# Design review: a three-helix minibinder against a DUF1707 domain

The most distinctive feature of this site is a phenylalanine exposed on a loop of the target, a large greasy ring that a binder has to cover. The target is a bacterial DUF1707 domain-containing protein, and the binder is a 66-residue minibinder.

Target sequence: MSELSIDRERAIALLTRHFANDVLTEADFEARLEIAYSATSARELEAITADLPSQVPSGQITAFFSGQERKLVGAVPRDLTIRSRLGYVELDLTGATFKTGVTTIAASAFMGYVQIRLPSGVRVDSAGRALFGYFSLKGASADSGSVVRIVGRPIFGFVEAIIGEDSSDEA

Starting binder sequence: NDISLLAAIIKSIGPEEAYKRLEKIIEKFKEKRSGDEEFKKVLDAIIKAFKILFDYVIKKQEKENQ

The two are predicted to dock like this:
Amino acid sequence: MSELSIDRERAIALLTRHFANDVLTEADFEARLEIAYSATSARELEAITADLPSQVPSGQITAFFSGQERKLVGAVPRDLTIRSRLGYVELDLTGATFKTGVTTIAASAFMGYVQIRLPSGVRVDSAGRALFGYFSLKGASADSGSVVRIVGRPIFGFVEAIIGEDSSDEA
Amino acid sequence: NDISLLAAIIKSIGPEEAYKRLEKIIEKFKEKRSGDEEFKKVLDAIIKAFKILFDYVIKKQEKENQ
Repeated sequence: MSELSIDRERAIALLTRHFANDVLTEADFEARLEIAYSATSARELEAITADLPSQVPSGQITAFFSGQERKLVGAVPRDLTIRSRLGYVELDLTGATFKTGVTTIAASAFMGYVQIRLPSGVRVDSAGRALFGYFSLKGASADSGSVVRIVGRPIFGFVEAIIGEDSSDEA
Repeated sequence: NDISLLAAIIKSIGPEEAYKRLEKIIEKFKEKRSGDEEFKKVLDAIIKAFKILFDYVIKKQEKENQ
């Protein structure tokens, strides 16, 4: 796999994220996207994203006509927004830490899904509501001062939260 | 809007790669259904709607290229 192919994929993902977050207009997105597919160097690919915020807001994960499979370690932001449209997001937080207090994960899906894997040892509260689809929580919530509140409204889709990897305390 | 964004992506990567990506996404949807009949019905509806939308965008782009 070439380095340029990887760089192109990253540029397209970044452009798509900033369009999905209303940073780019449709016309600007299309123009930059055309440059992305015709670029012959990593420098050209960097140039079309250089004036965008170098950080996607750390509390947002988006997928549009794509799949994102991400694993986060370290502290999870107090507010995390996950959006999937015409695609999917699979987010593995089993290696992440949640501070004491409430962390809110707003998850929505349209013609797609969001799956969130959570570590054991956190309390999980679910307040989501599906319009046409599912909002599902699997696994055992713990009694903890670290609370993960999952909200969202999948439309033509589903959101699934899975606590832990297995039920080792399933005596 | 989602139609314009999808059209831009398809124009960028080409129809052959776009179909390949569509098939990958649909396979992931099918992996999630895992034997739950109500879950399967929802996924089948999503897949059908997705294919209809995708075909609409492809046909629209072919007309504009003529």

That loop residue is the target's Phe65. In the starting design, all three binder helices reach it, through residues including Leu6, Leu22 and Phe54. Around it the site divides into three areas. Helix 1 of the binder lies against the target's helices, near Phe19, Phe29 and Leu33. Helix 2 crosses strands that carry acidic residues, where the binder's Lys28 and Lys32 pair with the target's Glu69 and Glu90. Helix 3 covers a second greasy area that includes Tyr134, Phe156 and Phe158.

These effects are read from computer-predicted structures and judged at the modelled interface; nothing here is measured. Each mutant is compared with the current lead, the best design so far.

## 1. L5K/S12A

Our calculations indicate that L5K/S12A favors complex formation with the target, relative to the starting design. Both positions are on helix 1. Leu5 packs against the target's Phe19, Phe29 and Phe64; Lys5 keeps Phe19 and Phe64 and adds a salt bridge to Asp22. Ser12 touches only Leu33, while Ala12 touches Phe29 and Leu33, and its backbone hydrogen-bonds to Tyr37. The new charge pair and the less polar residue 12 may both help, but the pair is not separated. Both mutations carry forward.

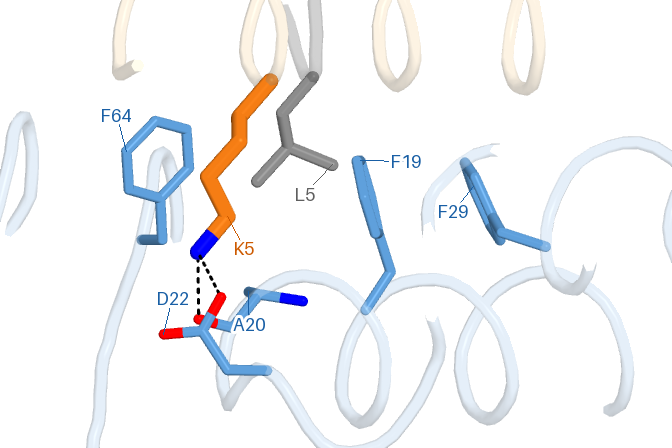
Close-up of L5K, with the old side chain in gray, the new one in orange and the target's Phe19, Ala20, Asp22, Phe29 and Phe64 in blue. These views use one predicted model apiece and draw its polar contacts as dashes; only those that persist from model to model count as bonds in the text.

## 2. F54N

The F54N mutant's predicted affinity probably sinks far below that of the current lead. Phe54, on helix 3, packs against the target's Phe65. Asn54 makes no lasting contact with the target, and the binder's Leu53 also loses Leu86. A likely reason is that a small polar side chain cannot replace an aromatic ring against Phe65. The lead keeps Phe54.

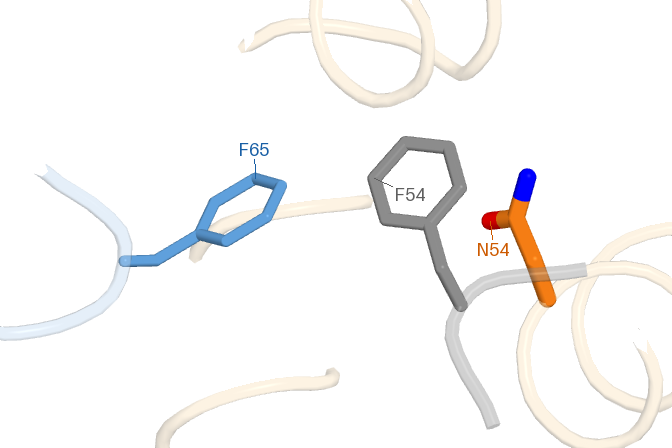
Close-up of F54N beside the target's Phe65.

## 3. F54Y

With F54Y, predicted binding comes out weaker than for the current lead. Tyrosine keeps the ring and adds a hydroxyl, yet the modelled Tyr54 no longer holds Phe65. Other helix 3 contacts go too: Phe39 loses Tyr134, Ile46 loses Phe156 and Phe50 loses Leu86. The added polarity may suit this greasy spot poorly. Phe54 stays.

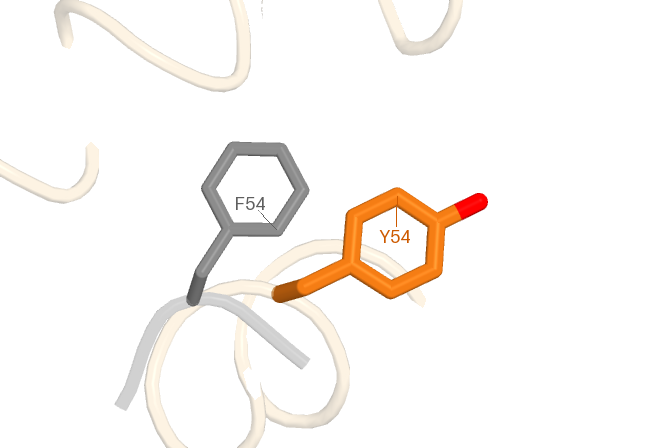
Close-up of F54Y, with the old binder laid onto the new pose; no target residue is close enough to be drawn.

## 4. F29Y

Our calculations indicate that F29Y is neutral toward complex formation with the target, relative to the current lead. Phe29, on helix 2, packs against the target's Gly87, Met111, Gly112 and Tyr113. Tyr29 keeps all four, adds Tyr88, and hydrogen-bonds to the backbone of Gly87 and Met111. The ring is preserved, which may be why little changes, though the contacts don't show why the extra hydrogen bonds bring no gain. The lead keeps Phe29.

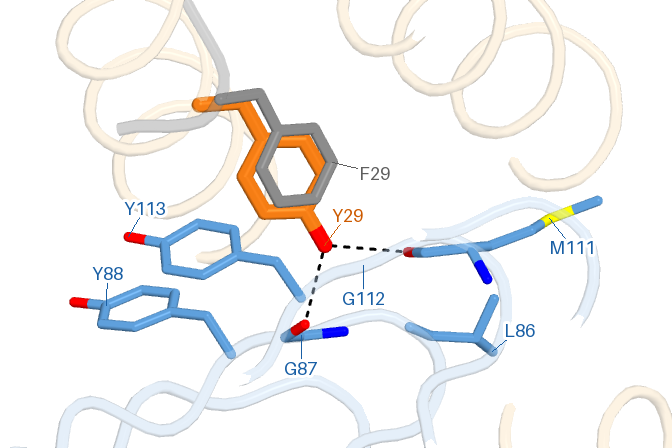
Close-up of F29Y with the target's Leu86, Gly87, Tyr88, Met111, Gly112 and Tyr113.

## 5. F50L

The F50L mutant's predicted affinity probably rises above that of the current lead. Phe50, on helix 3, packs against the target's Phe65 and Leu86; Leu50 keeps only Leu86. Elsewhere, the binder's Phe29 gains Tyr88, and Asp36 forms a salt bridge with Lys138 while sitting near the like-charged Glu160. The smaller side chain may simply fit better here, but the local contacts alone do not explain the gain. F50L joins the lead.

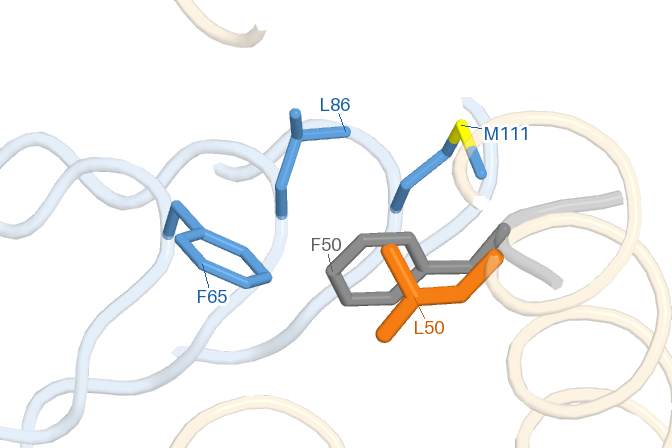
Close-up of F50L with the target's Phe65, Leu86 and Met111.

## 6. K32M

With K32M, predicted binding comes out weaker than for the current lead. Lys32, on helix 2, packs against the target's Tyr113 and Phe158 and forms a salt bridge with Glu160. Met32 keeps both packing contacts but has no charge to offer the glutamate. That lost pairing is the likeliest reason, although the binder's Asp36 also lets go of Lys138. Lys32 stays.

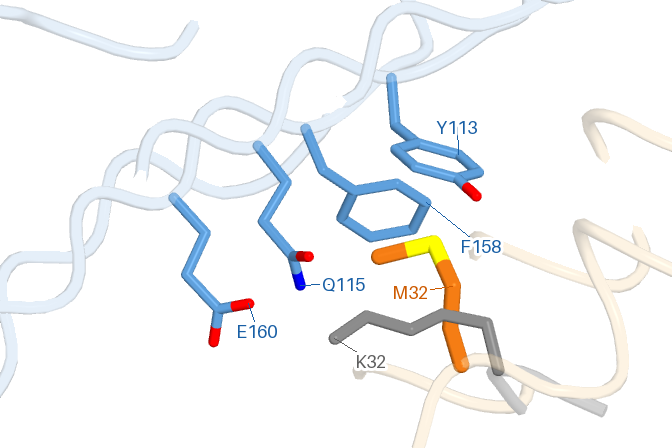
Close-up of K32M with the target's Tyr113, Gln115, Phe158 and Glu160.

## 7. K28R

Our calculations indicate that K28R disfavors complex formation with the target, relative to the current lead. At this helix 2 position, Arg28 reproduces every contact of Lys28: salt bridges with the target's Glu69 and Glu90, and packing on Tyr88. The visible changes are nearby, where the binder's Lys32 swaps Glu160 for Glu90 and Gln115, and Asp36 loses Lys138. Contacts at position 28 itself do not explain the drop. Lys28 stays.

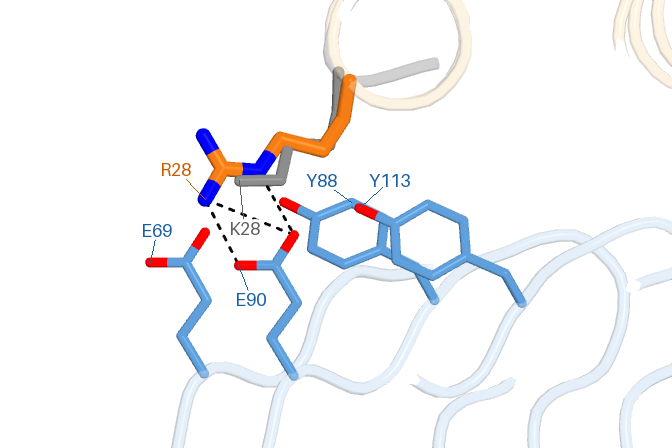
Close-up of K28R with the target's Glu69, Tyr88, Glu90 and Tyr113.

## 8. L22I/A45I

The L22I/A45I mutant's predicted affinity probably stays level with that of the current lead. On helix 2, Ile22 packs against the target's Phe65 just as Leu22 does. On helix 3, Ala45 rests on Phe156, whereas Ile45 makes only marginal contact with it. Leucine and isoleucine are similar in size and greasiness, which may be why the first swap changes so little at the interface. Neither mutation is carried forward.

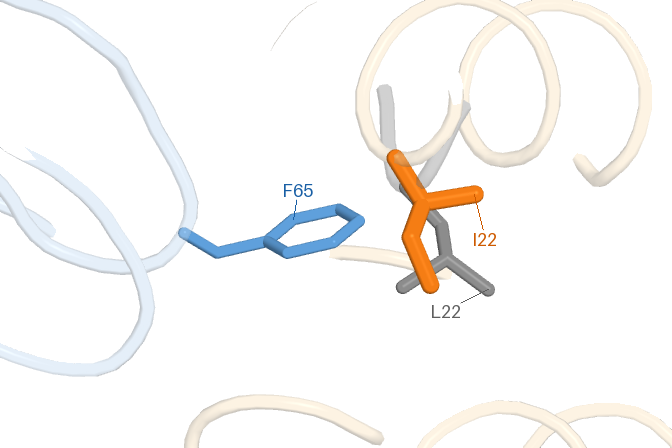
Close-up of L22I beside the target's Phe65.

## 9. I9F

With I9F, predicted binding comes out much weaker than for the current lead. Ile9, on helix 1, packs against the target's Thr16, Phe19 and Phe64. Phe9 keeps Thr16 but trades the other two for Phe29, Leu33 and Phe65. The neighboring Ala12 loses Phe29 and its backbone hydrogen bond to Tyr37. The larger ring may be too bulky for this tightly lined spot. Ile9 stays.

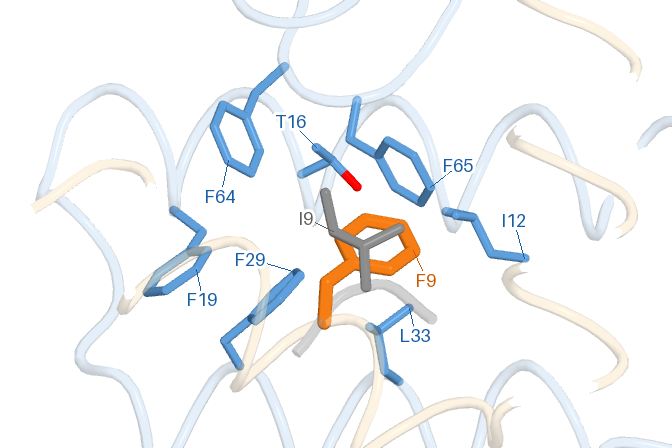
Close-up of I9F with target residues including Thr16, Phe19, Phe29, Leu33, Phe64 and Phe65.

## 10. V42L

Our calculations indicate that V42L favors complex formation with the target, relative to the current lead. Val42, on helix 3, packs against the target's Tyr134, Gly157 and Phe158. Leu42 keeps all three and adds Phe156. The slightly larger greasy side chain probably covers more of this aromatic area. V42L joins the lead.

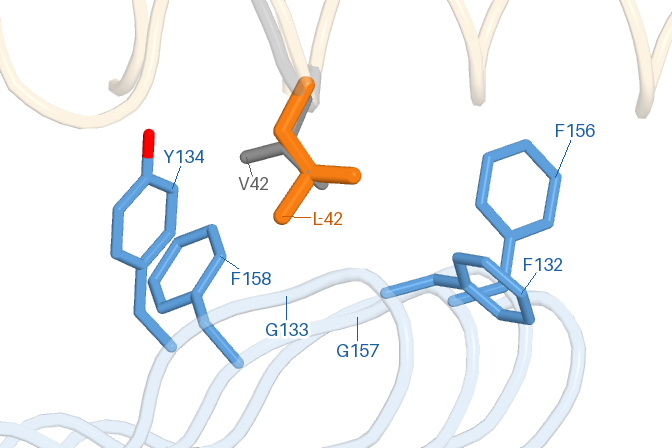
Close-up of V42L with the target's Phe132, Gly133, Tyr134, Phe156, Gly157 and Phe158.

## 11. K28W

The K28W mutant's predicted affinity probably sinks far below that of the current lead. Lys28 bridges the target's Glu69 and Glu90 and packs on Tyr88. Trp28 packs on Tyr88, Glu90 and Tyr113, but both salt bridges are gone. Lys32 also loses Phe158 and Glu160. Removing positive charge beside two acids probably costs more than the added aromatic packing returns. Lys28 stays.

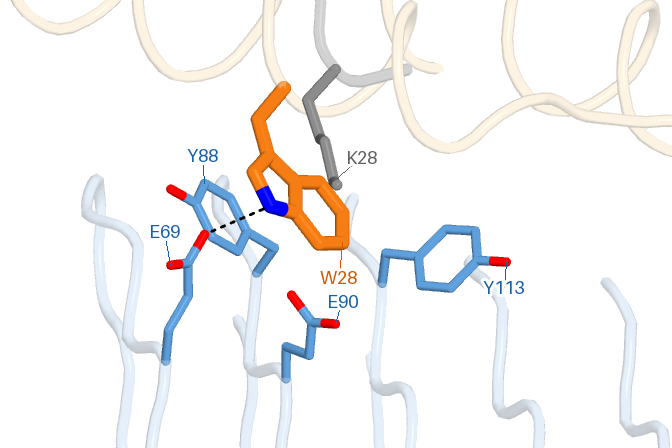
Close-up of K28W with the target's Glu69, Tyr88, Glu90 and Tyr113.

## 12. L43F

With L43F, predicted binding comes out weaker than for the current lead. Leu43, on helix 3, packs against the target's Phe158; Phe43 keeps that contact and adds Tyr113. Meanwhile the binder's Phe29 loses Tyr88 and Asp36 loses Lys138. The bulkier ring may disturb its surroundings, but the contacts at position 43 do not by themselves explain the loss. Leu43 stays.

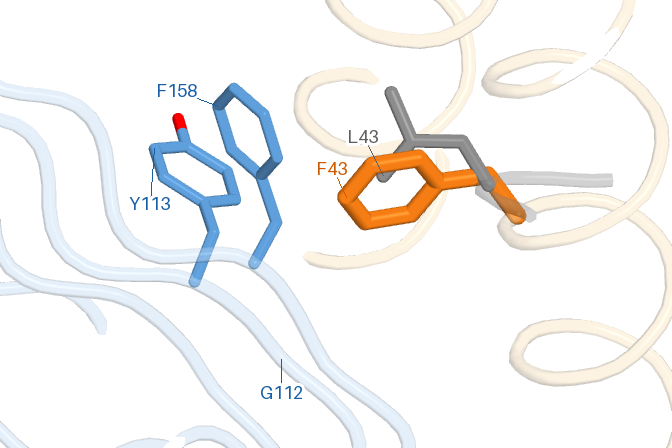
Close-up of L43F with the target's Gly112, Tyr113 and Phe158.

## 13. K5R

Our calculations indicate that K5R is neutral toward complex formation with the target, relative to the current lead. Lys5 and Arg5 both pack on the target's Phe19 and Phe64 and form a salt bridge with Asp22. The side chain's hydrogen bond moves from the backbone of Ala20 to that of Phe19. Keeping the positive charge probably keeps the balance. The lead retains Lys5.

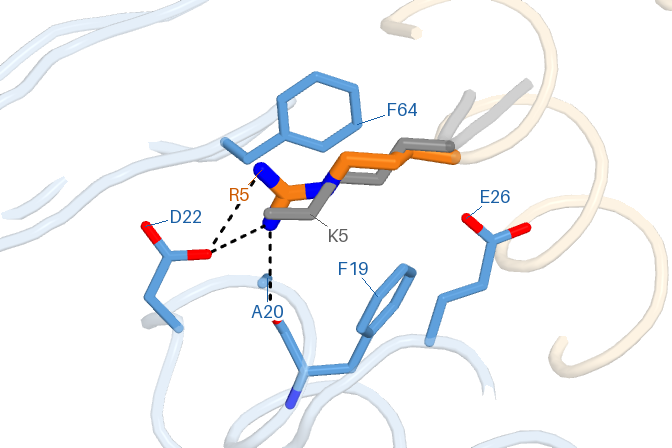
Close-up of K5R with the target's Phe19, Ala20, Asp22, Glu26 and Phe64.

## 14. I9F/L43F

The I9F/L43F mutant's predicted affinity probably sinks far below that of the current lead. This time Phe9 keeps the target's Thr16, Phe19 and Phe64 and adds Ala20 and Phe65, while Phe43 again touches Tyr113 and Phe158. Asp36 and Glu38 of the binder both lose Lys138. More contact does not rescue the design, so excess bulk remains a plausible reason, though the pair cannot apportion the loss. Neither mutation carries forward.

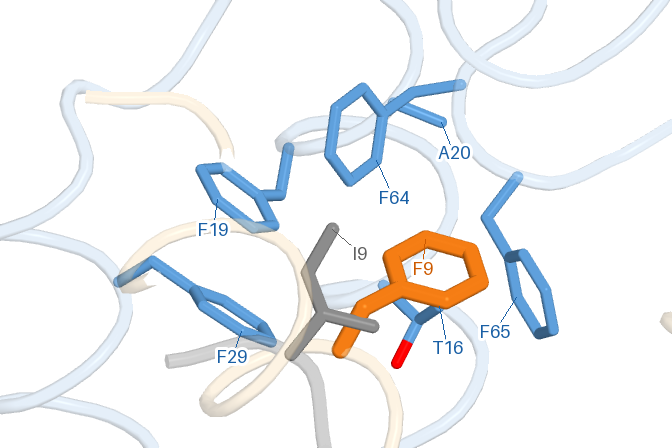
Close-up of I9F in the double mutant, with the target's Thr16, Phe19, Ala20, Phe29, Phe64 and Phe65.

## 15. K32M/I46M

With K32M/I46M, predicted binding comes out weaker than for the current lead. Met32 again packs on the target's Tyr113 and Phe158 without the salt bridge to Glu160. On helix 3, Ile46 touches Met111 and Phe156; Met46 keeps both and adds Gly112, Gly157 and Phe158. The missing charge at position 32 is a likely contributor, but the effect of I46M alone is unknown. The lead is unchanged.

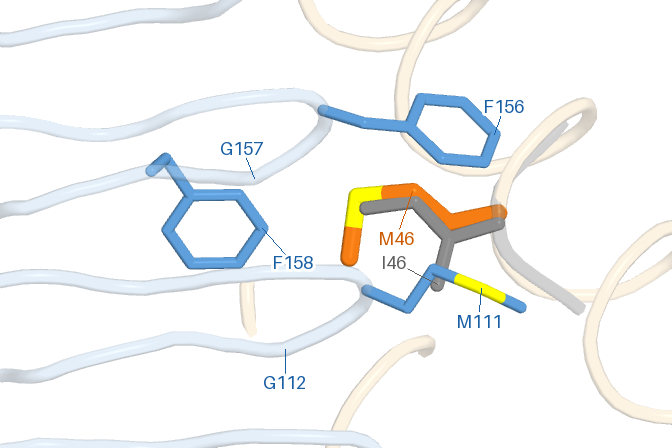
Close-up of I46M with the target's Met111, Gly112, Phe156, Gly157 and Phe158.

## 16. G35R/L43F

Our calculations indicate that G35R/L43F disfavors complex formation with the target, relative to the current lead. Neither Gly35, at the end of helix 2, nor Arg35 holds any lasting contact with the target. Phe43 once more packs on Tyr113 and Phe158, while Glu38 loses its salt bridge with Lys138 and Phe39 loses Glu160. L43F may account for some of the drop, but the share due to G35R is unresolved. Neither mutation is kept.

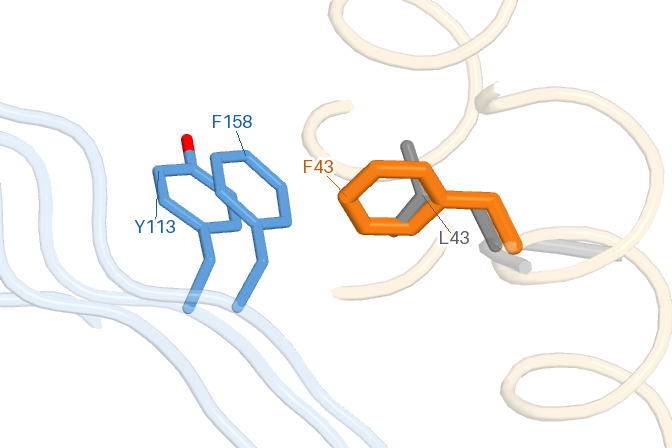
Close-up of L43F in the double mutant, with the target's Tyr113 and Phe158.

## The final design

The best design overall is the lead carrying L5K, S12A, F50L and V42L. Its predicted binding is far stronger than that of the starting design, and its modelled interface is confident.

Final binder sequence: NDISKLAAIIKAIGPEEAYKRLEKIIEKFKEKRSGDEEFKKLLDAIIKALKILFDYVIKKQEKENQ

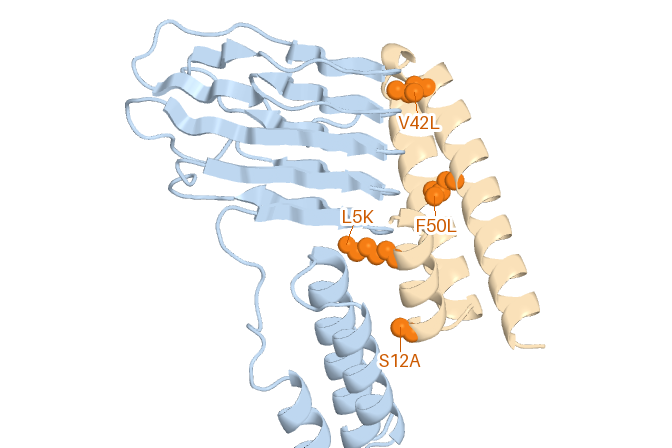
The whole final complex, with the target in pale blue, the binder in pale orange and the side chains that differ from the start as orange spheres.

## What this target wants from a binder

The predictions favor a greasy core with well-placed charges around it. Against the target's Phe65, binder position 54 wants phenylalanine; asparagine and even tyrosine fare worse. Nearby, position 50 favors leucine over phenylalanine, so more aromatic bulk is not always better. Position 42 favors leucine over valine beside Tyr134, Phe156 and Phe158.

Charge matters on helices 1 and 2. Position 28 favors lysine specifically: tryptophan loses the pairing with Glu69 and Glu90, and arginine keeps it yet still fares worse. Position 32 also favors lysine, which can reach Glu160, over methionine. At position 5, lysine and arginine look interchangeable near Asp22, but the benefit of replacing leucine there was seen only together with S12A.

The predictions advise against phenylalanine at position 9, where isoleucine fits among Thr16, Phe19 and Phe64, and against phenylalanine at position 43, where leucine does better. Position 29 accepts phenylalanine or tyrosine, and L22I with A45I makes little difference as a pair. The separate effects of I46M and G35R remain open. The broadest lesson is that extra contacts alone do not predict a better design: size and charge also have to suit the spot.